The starting design is a 78-residue minibinder that lays its fourth helix and the tail beyond it against a bacterial ribosomal-protein-alanine acetyltransferase.

Target: MHREPFDLIEGWPDNGGEGLRPGDLDRLLALLESIQPGSWSMDQLRNERSRSDGLGVWTCRGKVAVAALLGRIIVDELHILELVTAIADRRQGLAKRLLARAFMLAGRRGCSRALLELRASNHVAQRLYESVGFVVVGARPRYYGDGEAALLMTRPFDEVERGTPDGESIL

Starting binder: GIEFEEFLEVGREAIKEKGVSVEDFRAQFEIMKASGDPQIEELLELAKTNPAAALKLALKVAGRAELHKWKVENGLLQ

Computed backbone of the complex, before any changes:
């Protein structure tokens, strides 16, 4: 009967549409606080939204944010800063759907690959990223404040994600 | 090691065209060098044969280094 509707919020950059609704950043912050307490502030989120090189997309169920991806574009690379899913909403493919959307949005902005760092011990996240085509390409020792190493992962975009400009015919 | 004088020699024309001071260019070089990015050596070789591609790579290496610095300063690597 009722579907479990998830609304996708493309929070930034402004795509010329309606922009963010009242409370959208508060919902995003609440999600981030629930998963990574103390990692993000409202000022940091406002700063990310104001950047020309930022990308923020997340999923709400009603008035509750349940998954989010934050990134930055450096030249032709999408750098993923955060990818989180509320514990109660896991196993529904939300993270993979956010990644797929982020790759398309970044590809339209000229990106050809995505990059990220993650804790070497974070095997759950590593398996998720591998399942969508990321591969480990290196490590940085003592990358995190507690001395843990980071794995460096990259994923090339495919031809669809890199897009075809409107003026080009697909023969 | 890479030396700033060598990096400046390959980038001199570009920074003059963009109006970038040598001091600002040096600051960016030091950030890039401290990052340990493995593509810094590739950048020097590329600059000898394809300066436009080298500029693009330099912007990526510098951007990655600045993003890391921002993460440290904002407590996102805790």
């Amino acid at each position: 009967m009722h579907r479990e509707p998830f609304d996708l919020i493309e929070g930034w950059p402004d795509n010329g549409g309606e922009g963010l609704r009242p409370g959208d950043l508060d919902r995003l912050l609440a999600l981030l606080e629930s998963i990574q307490p103390g990692s993000w502030s409202m000022d940091q989120l406002r700063n990310e939204r104001s950047r020309s090189d930022g990308l923020g997309v997340w999923t709400c169920r009603g008035k509750v944010a349940v998954a989010a991806l934050l990134g930055r574009i450096i030249v032709d690379e999408l750098h993923i800063l955060e990818l989180v899913t509320a514990i109660a909403d896991r196993r529904q493919g939300l993270a993979k759907r956010l990644l797929a959307r982020a790759f398309m949005l970044a590809g339209r902005r000229g990106c050809s690959r995505a990059l990220l760092e993650l804790r070497a011990s974070n095997h759950v996240a590593q398996r998720l990223y591998e399942s969508v085509g990321f591969v480990v390409v290196g490590a940085r020792p003592r990358y995190y404040g507690d001395g843990e190493a980071a794995l460096l992962m990259t994923r090339p975009f495919d031809e669809v994600e890199r897009g075809t400009p409107d003026g080009e015919s697909i023969l | 090691g890479i030396e700033f004088e060598e990096f400046l020699e390959v980038g001199r024309e570009a920074i003059k065209e963009k109006g970038v001071s040598v001091e600002d260019f040096r600051a960016q070089f030091e950030i890039m060098k401290a990052s340990g990015d493995p593509q810094i050596e590739e950048l020097l070789e590329l600059a000898k044969t394809n300066p436009a591609a080298a500029l693009k790579l330099a912007l990526k290496v510098a951007g990655r280094a600045e993003l890391h610095k921002w993460k440290v300063e904002n407590g996102l690597l805790q």

All structures and outcomes here are computed predictions, plausible but untested by experiment. Residues belong to the binder unless marked as the target's.

Along the helix, Lys56 and Lys60 form salt bridges with target Asp76, Arg64 with target Glu77, and Lys71 with target Glu117. Leu67 nestles among target Arg72, Ile74, His79 and Leu81, while Trp70 lies against target Trp40, Glu48 and Arg72. In the tail, Leu76 meets target Ser39 and Trp40, and Leu77 rests on target Tyr143 and Tyr144. This design is our first baseline, the best so far against which a round is judged.

Q: How does Leu67Ile/Leu77Phe alter the interaction between binder and target?

A: The predicted interaction is diminished, so the baseline stays. Ile67 keeps target Ile74 and His79 but loses target Arg72 and Leu81. Phe77 leaves both target tyrosines and gives up a backbone hydrogen bond to target Gly145. Both replacements are hydrophobic, which suggests a problem of shape, though either could be responsible.

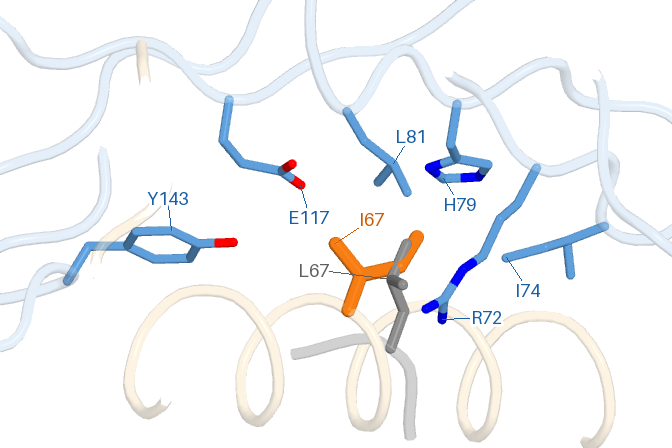
Leu67Ile beside target Arg72, Ile74, His79 and Leu81, with the old side chain gray, the new one orange and target residues blue. These views use one predicted model apiece and draw its polar contacts as dashes; the text follows the consensus of the predictions, so the two can differ.

Q: Lys71Ile: keep or toss?

A: Toss; predicted binding worsens sharply. Lysine pairs with target Glu117, whereas with isoleucine the binder cannot be placed reliably at all. A short, greasy side chain is probably a poor neighbour for that carboxylate.

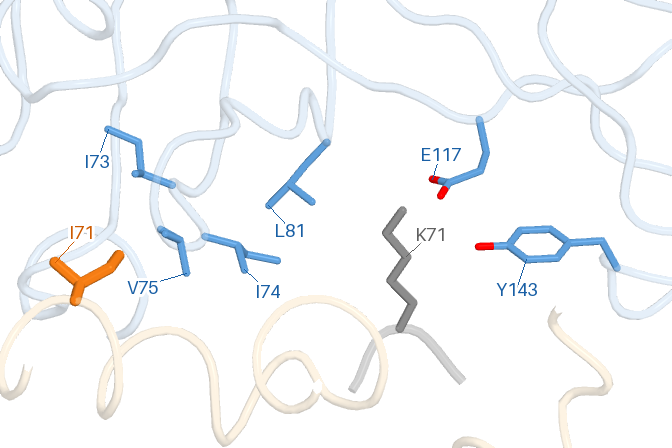
Lys71Ile laid onto the earlier design's pose, near target Leu81, Glu117 and Tyr143.

Q: Does the Asn74Gln variant bind less or more avidly than the baseline?

A: About equally avidly, by prediction, and Asn74 stays. Both residues hydrogen-bond to target Gln44 through backbone and side chain, so the extra methylene seems to be accommodated without adding anything.

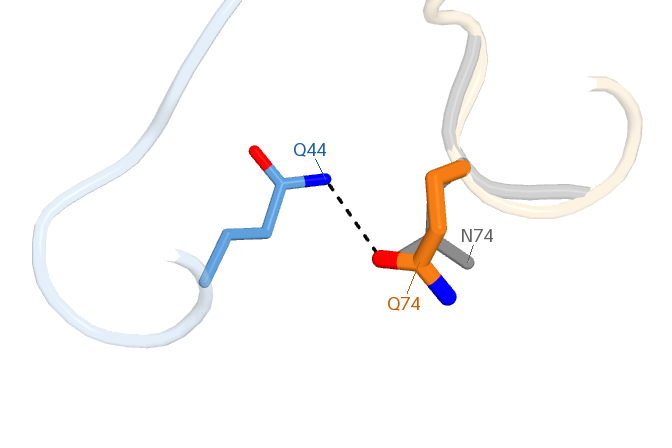
Asn74Gln beside target Gln44.

Q: Does Leu67Phe/His68Arg bind more tightly than the baseline does?

A: No, it is expected to bind about as tightly, and neither mutation is kept. Phe67 touches the same four target residues as leucine. His68 hydrogen-bonds to target Tyr143 and lies against it; Arg68 still lies there and bonds to its backbone, but brings a positive charge close to target Arg140. Gains and costs may cancel.

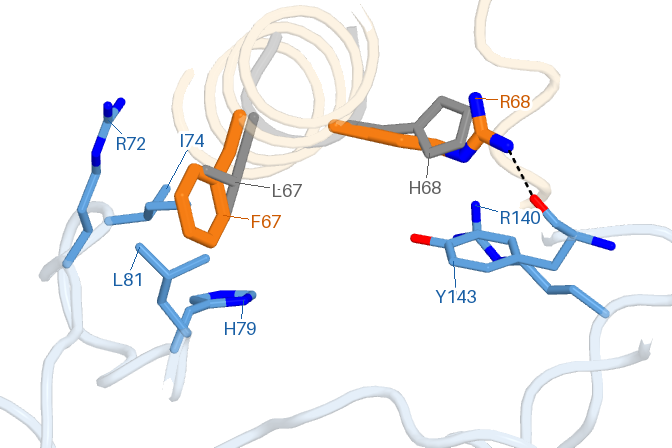
Leu67Phe/His68Arg among target Arg72, Ile74, His79, Leu81, Arg140 and Tyr143.

Q: What verdict would you give Gln78Lys?

A: Neutral; computed binding is essentially flat, and Gln78 stays. The backbone hydrogen bond to target Arg119 survives, and lysine adds a bond to the backbone of target Gly38. At a chain end, where water competes and motion is easy, such a bond may be worth little.

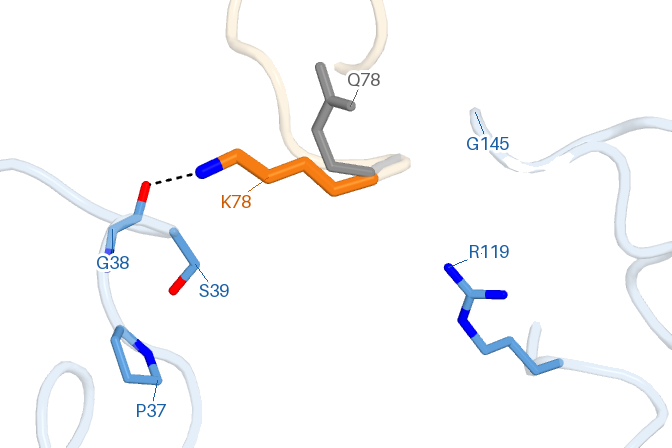
Gln78Lys with target Gly38, Ser39 and Arg119.

Q: What does Lys60His/Trp70Tyr/Leu77Trp do to the interaction?

A: It diminishes the modelled interaction and is dropped. His60 offers target Asp76 a hydrogen bond in place of a salt bridge. Tyr70 hydrogen-bonds to target Glu48 but loses target Trp40. Trp77 keeps the tyrosine pair without the bond to target Gly145. Lys56 also loses its salt bridge, so the cost may be spread over several sites.

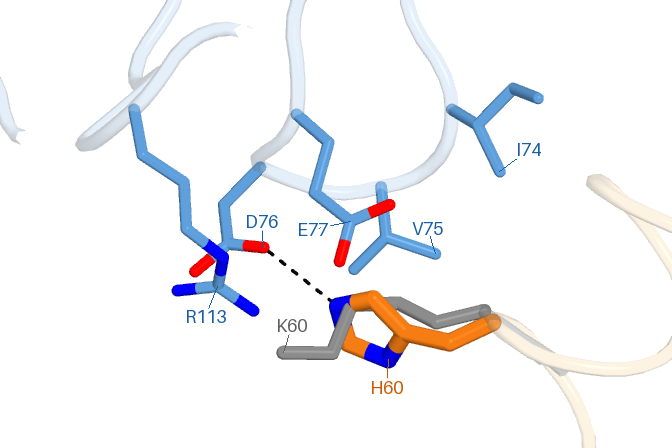
Lys60His beside target Val75, Asp76 and Glu77.

Q: Would you keep or toss Lys60Ile/Arg64Lys/Leu67Ala?

A: Toss; predicted binding is far worse. Lys64 preserves arginine's contacts with target Glu77 and His79, but Ile60 retains only target Val75, and Ala67 hardly reaches the patch that leucine fills. The whole binder shifts. Emptying that patch is a plausible cause, although this round does not isolate it.

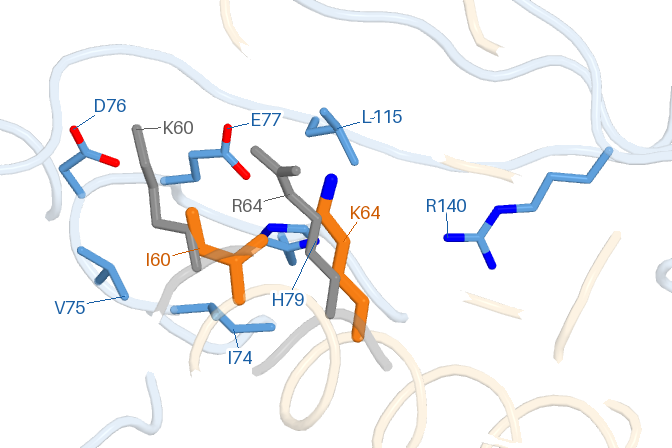
Lys60Ile/Arg64Lys with target Val75, Asp76, Glu77 and His79.

Q: Would you expect Lys71Arg to bind less or more avidly than the baseline?

A: About equally avidly, as modelled, so Lys71 remains. Arginine loses the salt bridge to target Glu117 and only grazes target Ile80 and Leu81. That bridge alone therefore cannot explain the isoleucine result. What this position seems to need is a long, positively charged side chain, even one that is not directly paired.

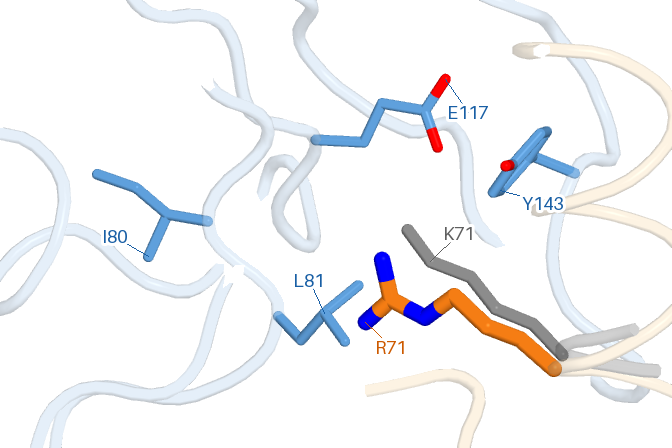
Lys71Arg near target Ile80, Leu81 and Glu117.

Q: Does Gly36Asn/Lys60Val/Leu77Glu hold the target more tightly than the baseline does?

A: No, less tightly in the prediction, and it is set aside. Position 36 makes no lasting contact before or after. Val60 keeps target Val75 but loses target Asp76 and Glu77. The binder's new Glu77 gains a salt bridge to target Arg119 and still touches target Tyr144, yet lets go of target Tyr143 and Gly145. The new charge pair apparently cannot repay the combined losses.

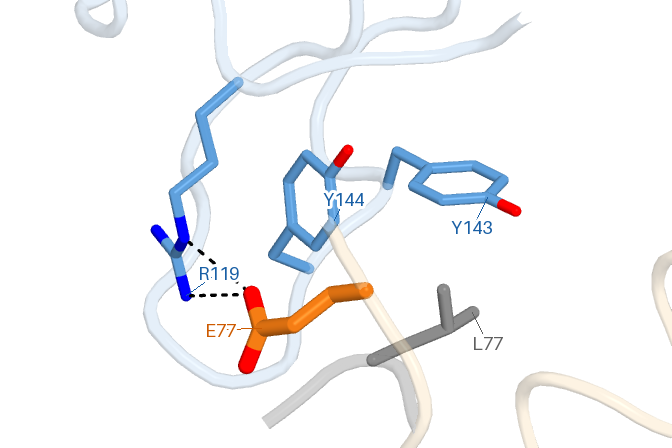
Leu77Glu with target Arg119, Tyr143 and Tyr144.

Q: What is your verdict on Ser35Asp?

A: Favourable; predicted binding goes up, and this becomes the baseline. Ser35, in a loop outside the main binding helix, has no stable partner, whereas aspartate forms a salt bridge with target Arg140. Elsewhere, Glu66 gains a bridge to target Arg51 and Lys56 loses its own. The benefit probably comes from drawing another part of the binder into the interface.

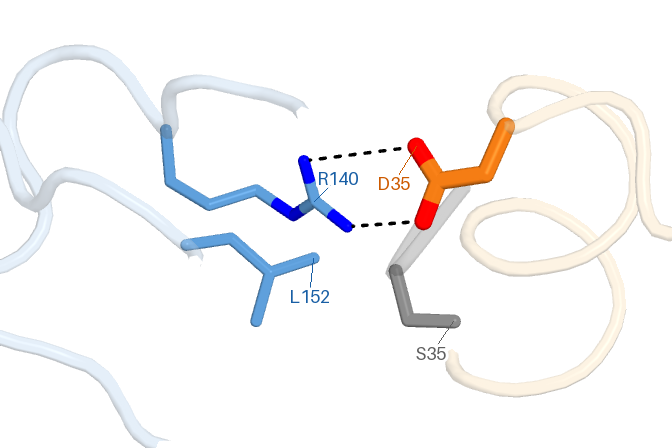
Ser35Asp near target Arg140 and Leu152, with the old binder laid onto the new pose.

Q: How does Asp35Phe/Leu76Lys/Leu77Ile change the interaction?

A: The computed interaction is enhanced, and all three mutations enter the baseline. Phe35 trades the bridge to target Arg140 for packing against target Gly138 and Leu152, while nearby Asp37 picks up a bridge to target Arg113. Leu76 only brushes the target in the previous baseline; Lys76 lies along target Trp40 and hydrogen-bonds to target Gln44 and the backbone of target Ser39. Lysine's greasy stem and polar tip seem suited to that mixed surface. Ile77 keeps both tyrosines, though not the bond to target Gly145. No single mutation can claim the gain.

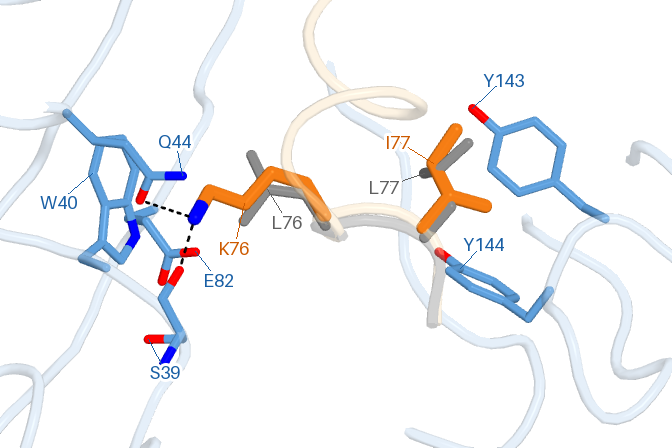
Leu76Lys/Leu77Ile with target Ser39, Trp40, Gln44, Tyr143 and Tyr144.

Q: Glu66Asp/Leu67Val/Lys76Arg: keep or toss?

A: Toss; binding is predicted to worsen. Asp66 keeps the bridge to target Arg51 and adds one to target Arg72, but sits near the like charge of target Asp53. Arg76 gains a bridge to target Glu82 while losing target Trp40 and Gln44. Val67 makes only glancing contact where leucine packs closely. Lost packing may again outweigh added salt bridges.

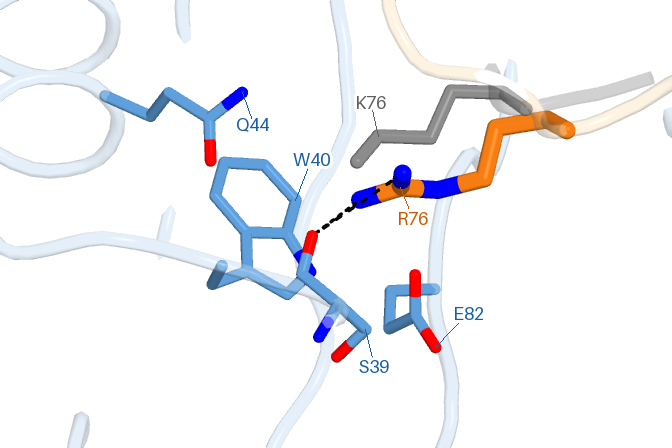
Lys76Arg beside target Ser39, Trp40, Gln44 and Glu82.

Q: Can you tell whether Lys60Glu/Leu67Tyr/Lys76His binds less or more avidly than the baseline?

A: Far less avidly, by prediction, so the baseline stands. No reliable pose emerges, leaving no new contacts to explain the result. Lys60 pairs with target Asp76 and Glu77 in the baseline, so glutamate there would likely be repelled. Tyrosine might also bury a hydroxyl in leucine's patch, and histidine might miss Lys76's hydrogen bonds.

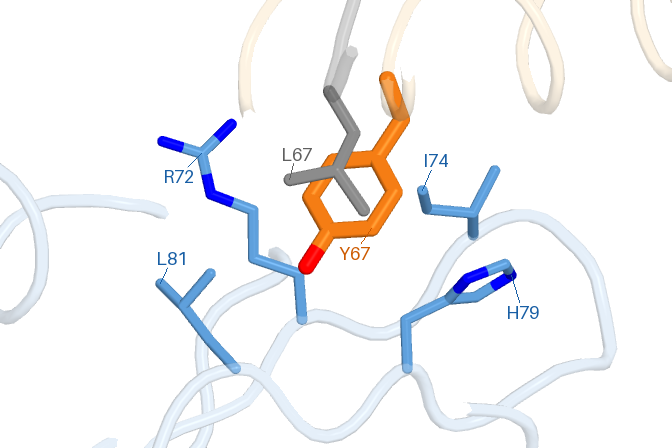
Leu67Tyr with target Arg72, Ile74, His79 and Leu81.

Q: Is Lys60Leu/His68Gln a tighter binder than the baseline?

A: Yes, it is modelled as tighter, and both mutations are carried forward. Leu60 gives up two salt bridges, but removes a positive charge near target Arg113 and adds target Ile74 to its packing against target Val75 and Glu77. His68 by now merely leans on target Tyr143, while Gln68 also hydrogen-bonds to it and to target Arg140. Elsewhere, Gly36 makes a backbone hydrogen bond with target Val137, and Gln39 engages target Arg113. Less repulsion, better packing and new bonds could all contribute.

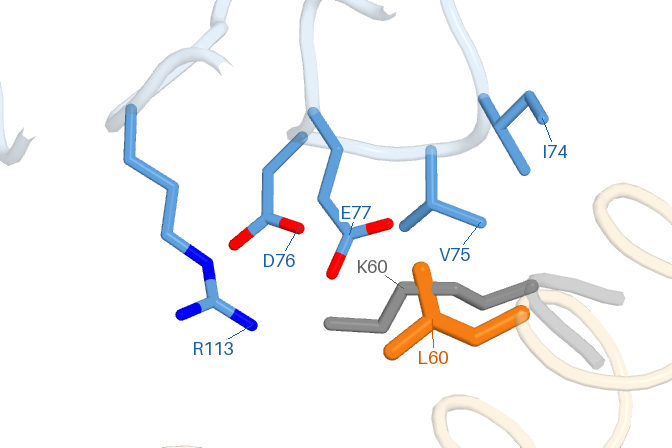
Lys60Leu among target Ile74, Val75, Asp76, Glu77 and Arg113.

Q: What verdict does Gly36Asn/Leu59Arg deserve?

A: Neutral; expected binding is about level, and neither mutation is adopted. Asn36 keeps the bond to target Val137, which uses only backbone atoms. Arg59 settles against target Val75, which leucine only skims, but that contact appears to add little.

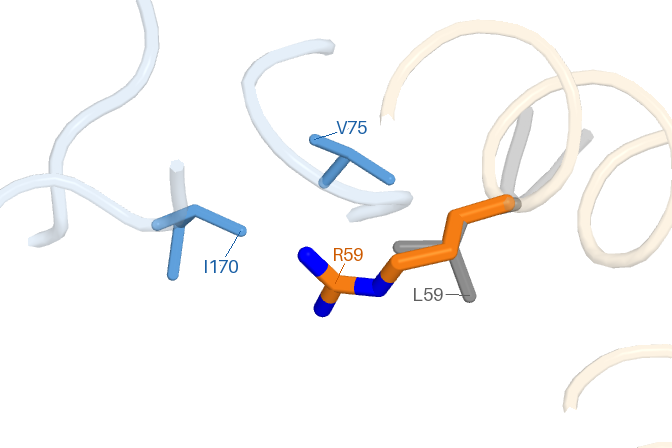
Leu59Arg near target Val75 and Ile170.

The best design overall is the one from the Lys60Leu/His68Gln round. It differs from the start by Ser35Phe/Lys60Leu/His68Gln/Leu76Lys/Leu77Ile and is predicted to bind far better, in a confidently modelled pose.

Final binder: GIEFEEFLEVGREAIKEKGVSVEDFRAQFEIMKAFGDPQIEELLELAKTNPAAALKLALLVAGRAELQKWKVENGKIQ

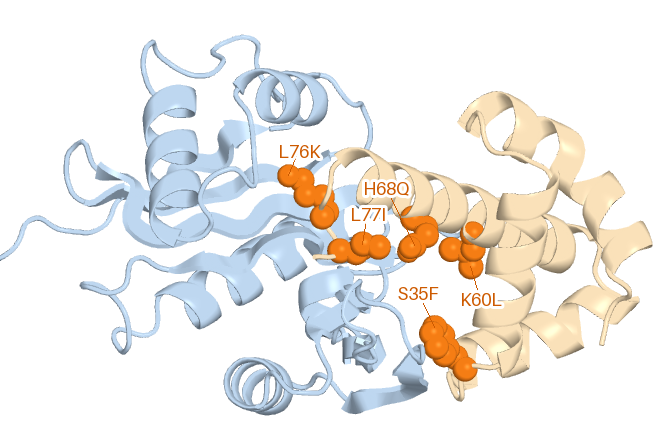
The whole final complex, with the target pale blue, the binder pale orange and the side chains that differ from the start as orange spheres.

What, then, does this target want? The predictions favour a helix with a well-packed centre and charged partners around it. Leucine at 67 fills the patch around target Ile74 and Leu81, and phenylalanine appears tolerated. Tryptophan at 70 reaches target Trp40 and Arg72. Position 71 prefers lysine or arginine, while Lys56, Arg64 and Glu66 meet opposite charges. Leucine at 60 and a hydrogen-bonding glutamine at 68 do well together.

The predictions also favour contacts beyond that helix. Position 35 can engage the surface around target Arg140 with aspartate or, in the best combination, phenylalanine, with Gly36, Asp37 and Gln39 holding target Val137 and Arg113. The tail is well served by lysine at 76 and by leucine or isoleucine at 77, against the target's tyrosine pair.

The clearest thing to avoid is isoleucine at 71. Small or beta-branched residues at 67, aromatic or acidic ones at 77, and glutamate at 60 alongside tyrosine at 67 also look unfavourable, though each appears only with other mutations. Above all, be wary of buying a salt bridge at the expense of close packing.